# A nanobody interface on a helix-turn-helix regulator

A glutamate projects from a loop of the target, a helix-turn-helix transcriptional regulator from Streptosporangiales, where the framework and CDR3 of a 120-residue nanobody converge. All structures and binding changes described here come from computation, not from experiment.

Target sequence: MRLLPHPATEDIELTEVLRALADPIRLKIVARLATVGEMTCGEATDHLGVHKSTASHHHRALREAGVVYTKQEGRLKYISLRRYDLDARFPGLLDSVITASGDHPADATSGPRPPDATSGDHQAVAASGERGRD

Starting binder sequence: EVQLLESGGGEVQPGGSLRLSCAASGFTISTSDMSWYRQAPGKQREWVSVINSAGRILYAESVKGRFTISRDNAKNTLYLQMSSLRAEDTAVYYCAKYEPLRGGYPTKYWGQGTLVTVKP

A model of the two together, with the target as the first chain:
């Protein structure tokens, strides 16, 4: 199967989305996906220091709530945000969550800039400034 | 039609540097989500870096601090400046355009790749 089970857009429920997002690890996964678009499940969590079984649980929770799609290709699972679907169901929700969770412009603002700014946490993650897609 | 043409690959010694280019046509790079990927022999293709339509940049942990993604909007070209190269960086490097789809799984467009070889 290429896509793992997920709710139809009309079946996505606000409380299930909020429950899925009410976790520090899942917020970091969502923030990374908001910037990158698509990643392997491993890539989406490789900066978080979590065991593979814990990562799999988080990916499933996001998928079953309708926050992400998961695509199986061979041995790899790919994950991406259901941005258009979430925006259609809950305008502004995803943007607000990404903005609130990304108090630091994430780990890799390595363009030409002045002296560094640091997050100082155990992991430098979470990009702010989620992009909109119509 | 969307086309992506990578160039700048070659052989380099450990610790060396290379700059890869990806010339884009059929769309505007500055308003698109653009990424670099790589595939080492016998391995799966892996994400390296992104610059998204909002200008946000991220790197894979394995390249952070050594690689820099950038774009030249006037030339409609994406770059990857690679420094402090290591043997494990040997791979075919691909440019990709991410395009989200309404009601469906997003699409990616790929270039044909450029080979980077870091020789011991």
């Amino acid at each position: 199967m290429r896509l793992l089970p997920h709710p139809a857009t009309e079946d996505i429920e606000l409380t299930e989305v909020l429950r899925a997002l009410a976790d520090p690890i899942r917020l970091k996964i969502v923030a990374r996906l908001a910037t990158v678009g698509e990643m392997t499940c491993g890539e989406a969590t490789d900066h978080l220091g979590v065991h593979k079984s814990t990562a799999s649980h988080h990916h499933r929770a996001l998928r079953e709530a309708g926050v992400v799609y998961t695509k199986q290709e061979g041995r790899l699972k790919y994950i991406s945000l259901r941005r258009y679907d979430l925006d259609a169901r809950f305008p502004g929700l995803l943007d607000s969550v990404i903005t609130a969770s990304g108090d630091h412009p994430a780990d890799a603002t390595s363009g030409p800039r002045p002296p560094d700014a640091t997050s100082g946490d155990h992991q430098a993650v979470a990009a702010s400034g989620e992009r909109g897609r119509d | 039609e969307v086309q992506l043409l990578e160039s700048g690959g070659g052989e380099v010694q450990p610790g060396g540097s290379l700059r890869l280019s990806c010339a884009a046509s059929g769309f505007t790079i500055s308003t698109s989500d653009m990424s670099w990927y790589r595939q080492a022999p016998g391995k799966q293709r892996e994400w390296v870096s992104v610059i998204n339509s909002a200008g946000r940049i991220l790197y894979a942990e394995s390249v952070k601090g050594r690689f820099t993604i950038s774009r030249d909007n006037a030339k409609n070209t994406l770059y990857l400046q690679m420094s402090s190269l290591r043997a494990e960086d040997t791979a075919v490097y691909y440019c990709a355009k991410y395009e989200p789809l309404r009601g469906g799984y997003p699409t990616k467009y790929w270039g044909q790749g450029t080979l980077v070889t870091v020789k011991p």

Numbering runs sequentially along each chain and follows no antibody scheme. In the starting complex the glutamate, target E38, meets binder Y37, Y98, Y105 and K108. CDR2 lies against the target helix bearing R32, T35 and V36, while CDR3 reaches target Y69, K71 and Y84. Each step makes one edit to the best design so far.

## CDR2 and the rim of the interface

The first step is I to A at position 57 in CDR2, where the isoleucine only grazes target A108. Predicted affinity decreases sharply from that of the starting design. The variant cannot be placed reliably on the target. So slight a contact hardly explains this, and the isoleucine may instead support the shape of CDR2.

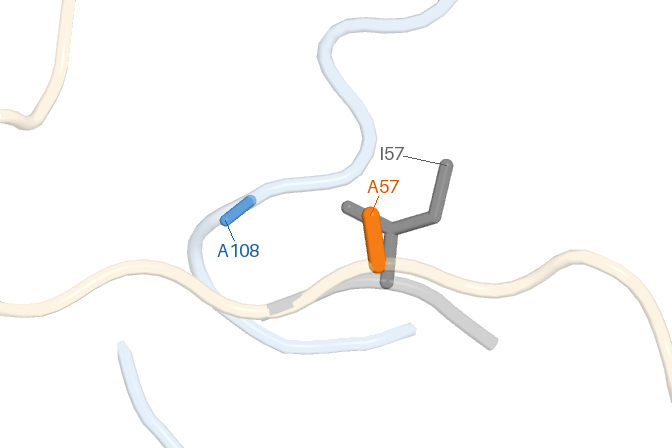
I to A at position 57, overlaid on the earlier pose near target A108, with the old side chain gray, the new one orange and target residues blue. These views use one predicted model apiece and draw its polar contacts as dashes; the discussion ignores those that don't recur across predictions.

In CDR3, L to F at position 101 replaces a leucine that brushes target Y84. Should the binder carry this edit, its affinity is expected to fall. No dependable pose emerges, so the cause remains open.

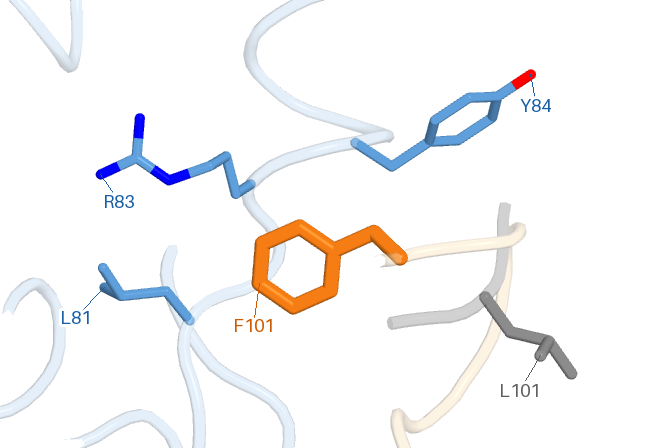
L to F at position 101, with target L81, R83 and Y84.

Back in CDR2, R to Y at position 56 exchanges an arginine resting against target P105. Under this edit, the modelled interface becomes much weaker. The variant's placement is uncertain, but a rigid, neutral ring may be a poor substitute for a flexible, charged side chain.

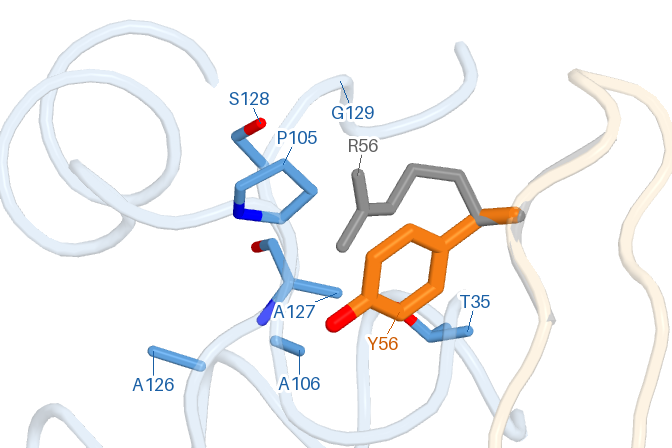
R to Y at position 56, overlaid on the earlier pose, with target residues including T35, P105 and A106.

The next step, I to T at position 57, revisits the isoleucine beside target A108. With threonine in place, the binder is predicted to underperform the best design so far. Again no pose is trustworthy. Threonine costs less than alanine, perhaps because it retains isoleucine's branching, though little of its hydrophobic bulk.

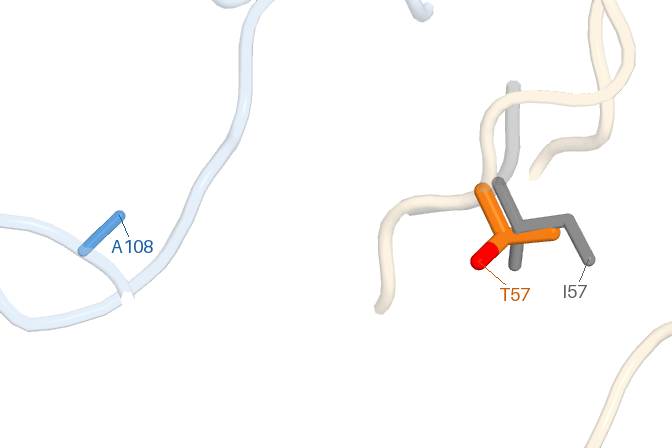
I to T at position 57, with target A108.

N to D at position 52 alters a CDR2 asparagine that lies against target T35. The edit is predicted to be highly detrimental to binding. The complex has no reliable arrangement. Since the two side chains are similar in size, the added charge or the loss of a hydrogen-bond donor is a plausible cause.

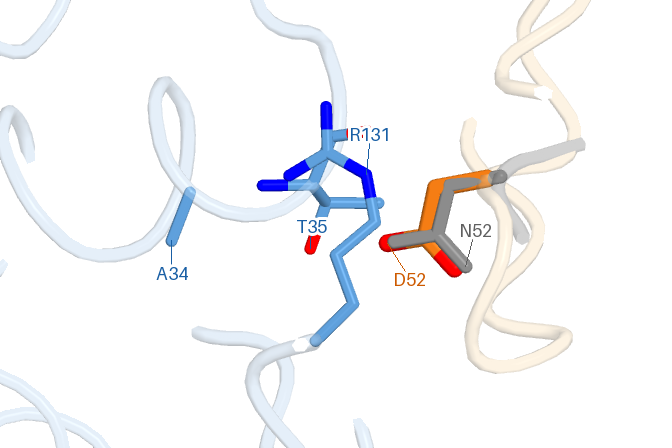
N to D at position 52, overlaid on the earlier pose, with target A34, T35 and R131.

In CDR1, S to M at position 35 lengthens a residue that just reaches target V36. This variant's affinity is estimated to be lower than that of the best design so far. The binder shifts, and methionine only skims target V36 and G37, suggesting that its bulk finds no pocket to fill.

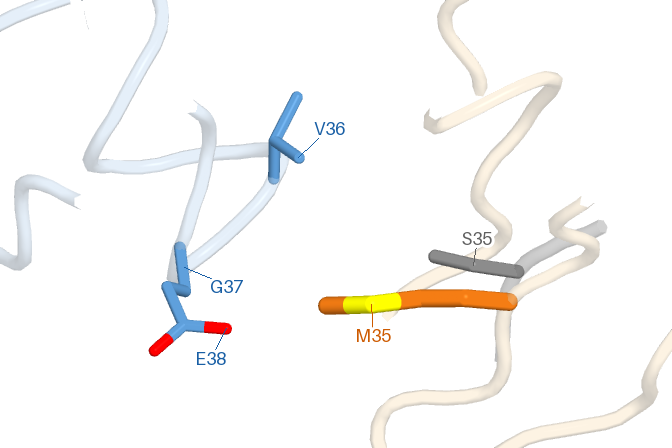
S to M at position 35, with target V36, G37 and E38.

## CDR3 along Y84 and the target's strands

R to K at position 102 changes a residue that leans on target Y84. Computed affinity is roughly maintained, and the starting design remains the best so far. Lysine keeps the contact in a shifted pose, so either long, positive side chain appears to serve.

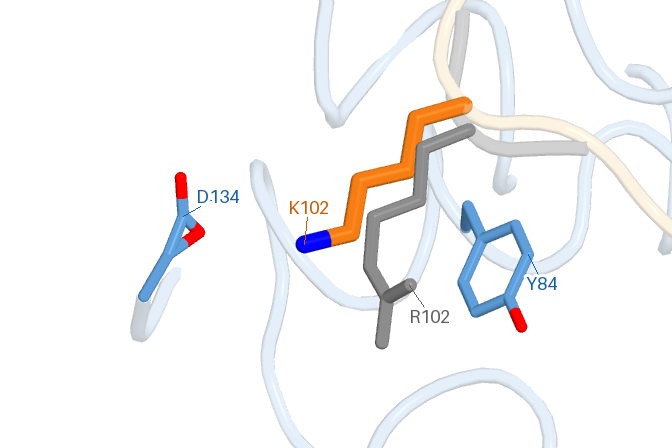
R to K at position 102, with target Y84 and D134.

Y to P at position 105 removes a tyrosine that contacts target L3, E38, Y69, K71 and S80 and hydrogen-bonds to E38. Should the binder carry proline here, its affinity is predicted to rise, and the edit is carried forward. Proline retains L3, Y69 and K71, while the pose adjusts and binder Y98 gains a hydrogen bond to the backbone of target E38. Proline restricts the backbone, and may hold CDR3 in a shape worth more than the lost contacts.

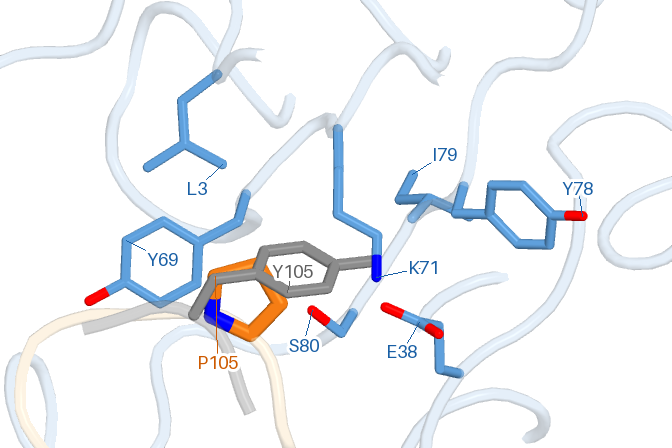
Y to P at position 105, with target residues including L3, E38, Y69, K71 and S80.

The neighbouring edit, P to R at position 106, replaces a proline now seated against target E38 and S80. Under it, the interface is expected to become weaker. Arginine scarcely reaches target E38 and K71 and forms no salt bridge. The repositioned binder gains contacts at target T35 and V36, but binder P100 leaves target Y84 and binder P105 leaves target K71, which suggests a disturbed CDR3.

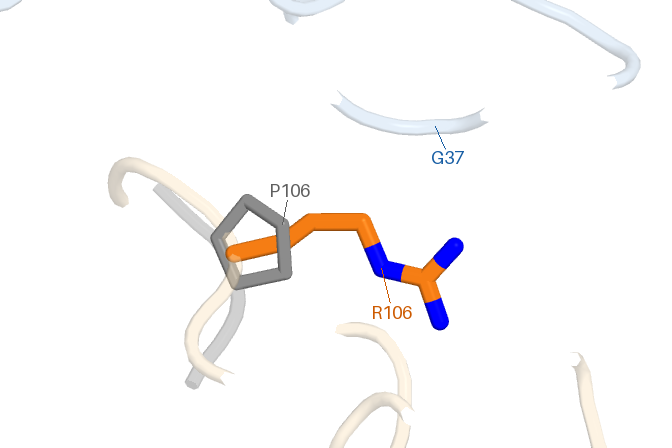
P to R at position 106, with the old binder overlaid on the new pose near target G37.

## The R32 helix and the Y69 strand

L to D at position 58 puts a charge in CDR2 where leucine rests on target R32 and T35. With aspartate in place, the binder outperforms the best design so far in the predictions, and the edit is kept. D58 forms a salt bridge with target R32 and touches V36, and in the shifted pose the backbone of binder Y59 hydrogen-bonds to R32. These gains apparently outweigh new like-charge approaches, of binder E61 to target D46 and binder K64 to target R32.

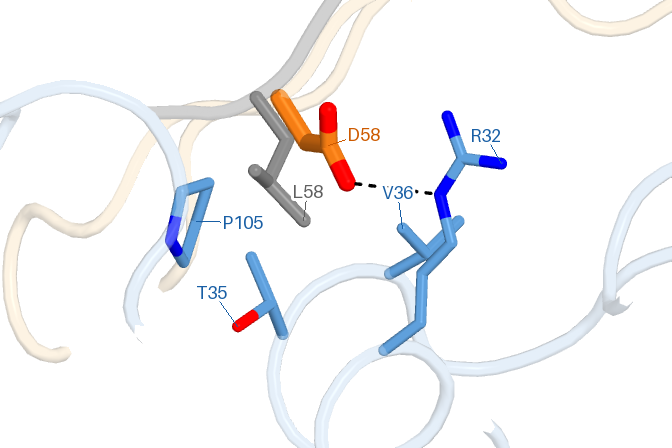
L to D at position 58, with target R32, T35, V36 and P105.

G to I at position 104 adds a side chain to a CDR3 glycine whose backbone hydrogen-bonds to target Y69. The edit is computed to be detrimental to binding. That bond survives a shift in pose, and binder G103 adds another to Y69, so the contacts do not explain the decline.

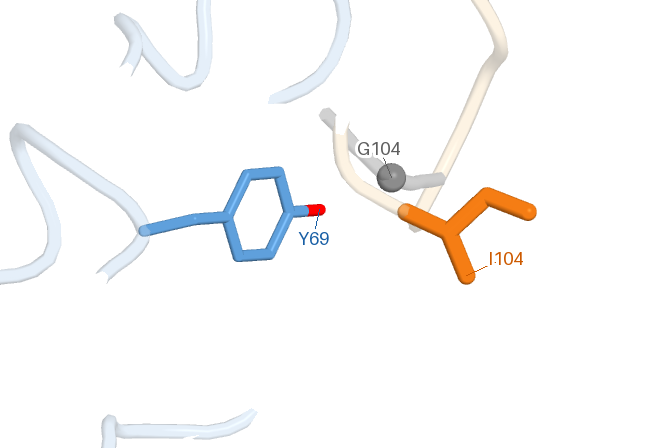
G to I at position 104, with target Y69.

D to R at position 58 reverses the charge of the residue paired with target R32 and touching V36. The variant's affinity is estimated to be far lower than that of the best design so far. No convincing pose is found, but replacing a salt bridge with repulsion between arginines is the likely reason.

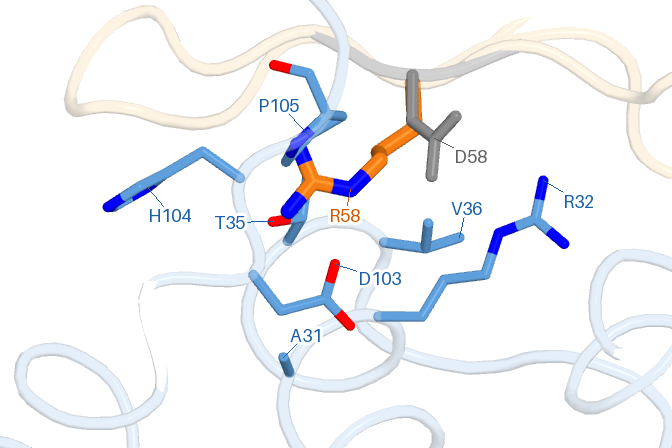
D to R at position 58, overlaid on the earlier pose, with target residues including R32, T35 and V36.

G to F at position 104 returns to the glycine bonded to target Y69. Predicted affinity stays about level, and glycine is retained. The backbone bond persists as the pose moves, and binder W47 settles against target E43. Because a large ring is tolerated, isoleucine's penalty may reflect branching close to the backbone more than size.

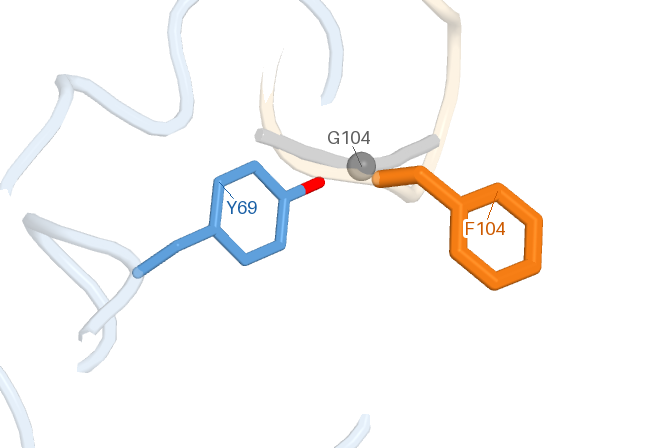
G to F at position 104, with target Y69.

## CDR3 prolines facing S80 and Y84

P to H at position 106 changes a proline that by now only lightly touches target E38, K71 and S80. Should the binder carry histidine, its affinity is expected to fall steeply. Histidine makes the same faint contacts, but the binder moves and its P105 loses target Y69. As with arginine, removing this proline seems to unseat its neighbour.

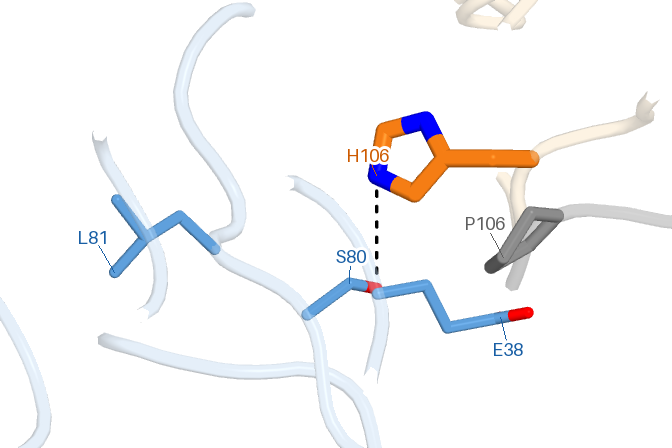
P to H at position 106, with target E38, S80 and L81.

P to Y at position 100 replaces a proline lying against target Y84. Under this edit, the modelled interface becomes stronger, and tyrosine is carried forward. It keeps Y84 and extends to target G37 and R83. Binder G103 gains a backbone hydrogen bond to target Y69, while binder Y98 gives up its contacts with target E38. The broad ring probably covers surface that proline cannot reach.

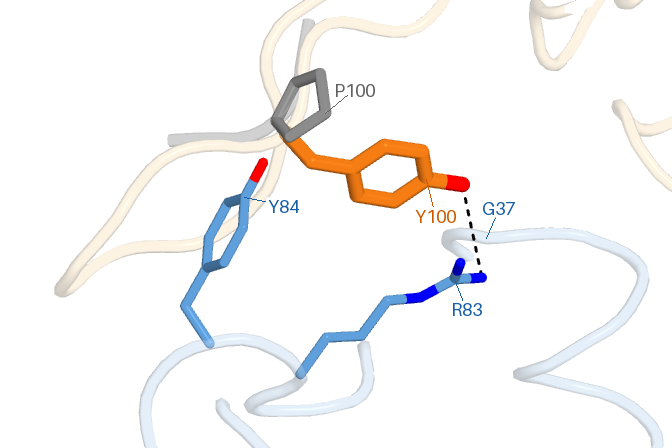
P to Y at position 100, with target G37, R83 and Y84.

With binder Y100 present, P to H at position 106 is made again, the proline now resting on target S80. The binder is predicted to underperform the best design so far by a wide margin. Histidine merely grazes target L81 in a shifted pose. Binder Y98 regains target E38, but binder Y100, G103 and P105 lose target G37, Y69 and K71, respectively, again suggesting that proline organizes the loop.

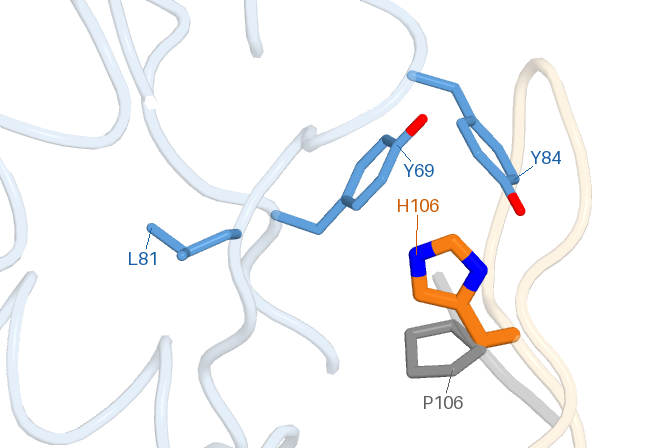
P to H at position 106, with the old binder overlaid on the new pose near target Y69, L81 and Y84.

## The interface as a whole

The best design overall combines L to D at position 58, P to Y at position 100 and Y to P at position 105. Its predicted binding is far better than that of the start, and its interface is modelled with confidence.

Final binder sequence: EVQLLESGGGEVQPGGSLRLSCAASGFTISTSDMSWYRQAPGKQREWVSVINSAGRIDYAESVKGRFTISRDNAKNTLYLQMSSLRAEDTAVYYCAKYEYLRGGPPTKYWGQGTLVTVKP

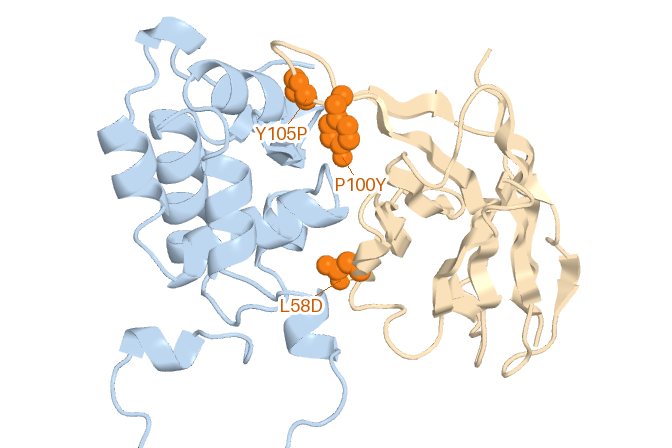
The final complex, with the target pale blue, the binder pale orange and side chains that differ from the start as orange spheres.

Against the target's R32 helix, the predictions favor aspartate at binder position 58 to pair with that arginine, together with N52 and R56, which hydrogen-bond to target T35 in the final complex. Binder W47 and V50 cover target V36, and binder K108 forms a salt bridge with target E38, although no step tests these positions.

In CDR3, they favor tyrosine at 100 against target G37, R83 and Y84, and prolines at 105 and 106, the first against target L3, Y69 and K71 and the second against S80. Position 102 accepts arginine or lysine. Position 104 meets the target through its backbone and accepts glycine or phenylalanine.

The predictions disfavor a positive charge at 58, aspartate at 52, tyrosine at 56, isoleucine at 104, and arginine or histidine at 106. They also caution against treating light contacts as free positions, since the larger residues tried at 35 and 101 and the smaller ones at 57 all lower predicted affinity.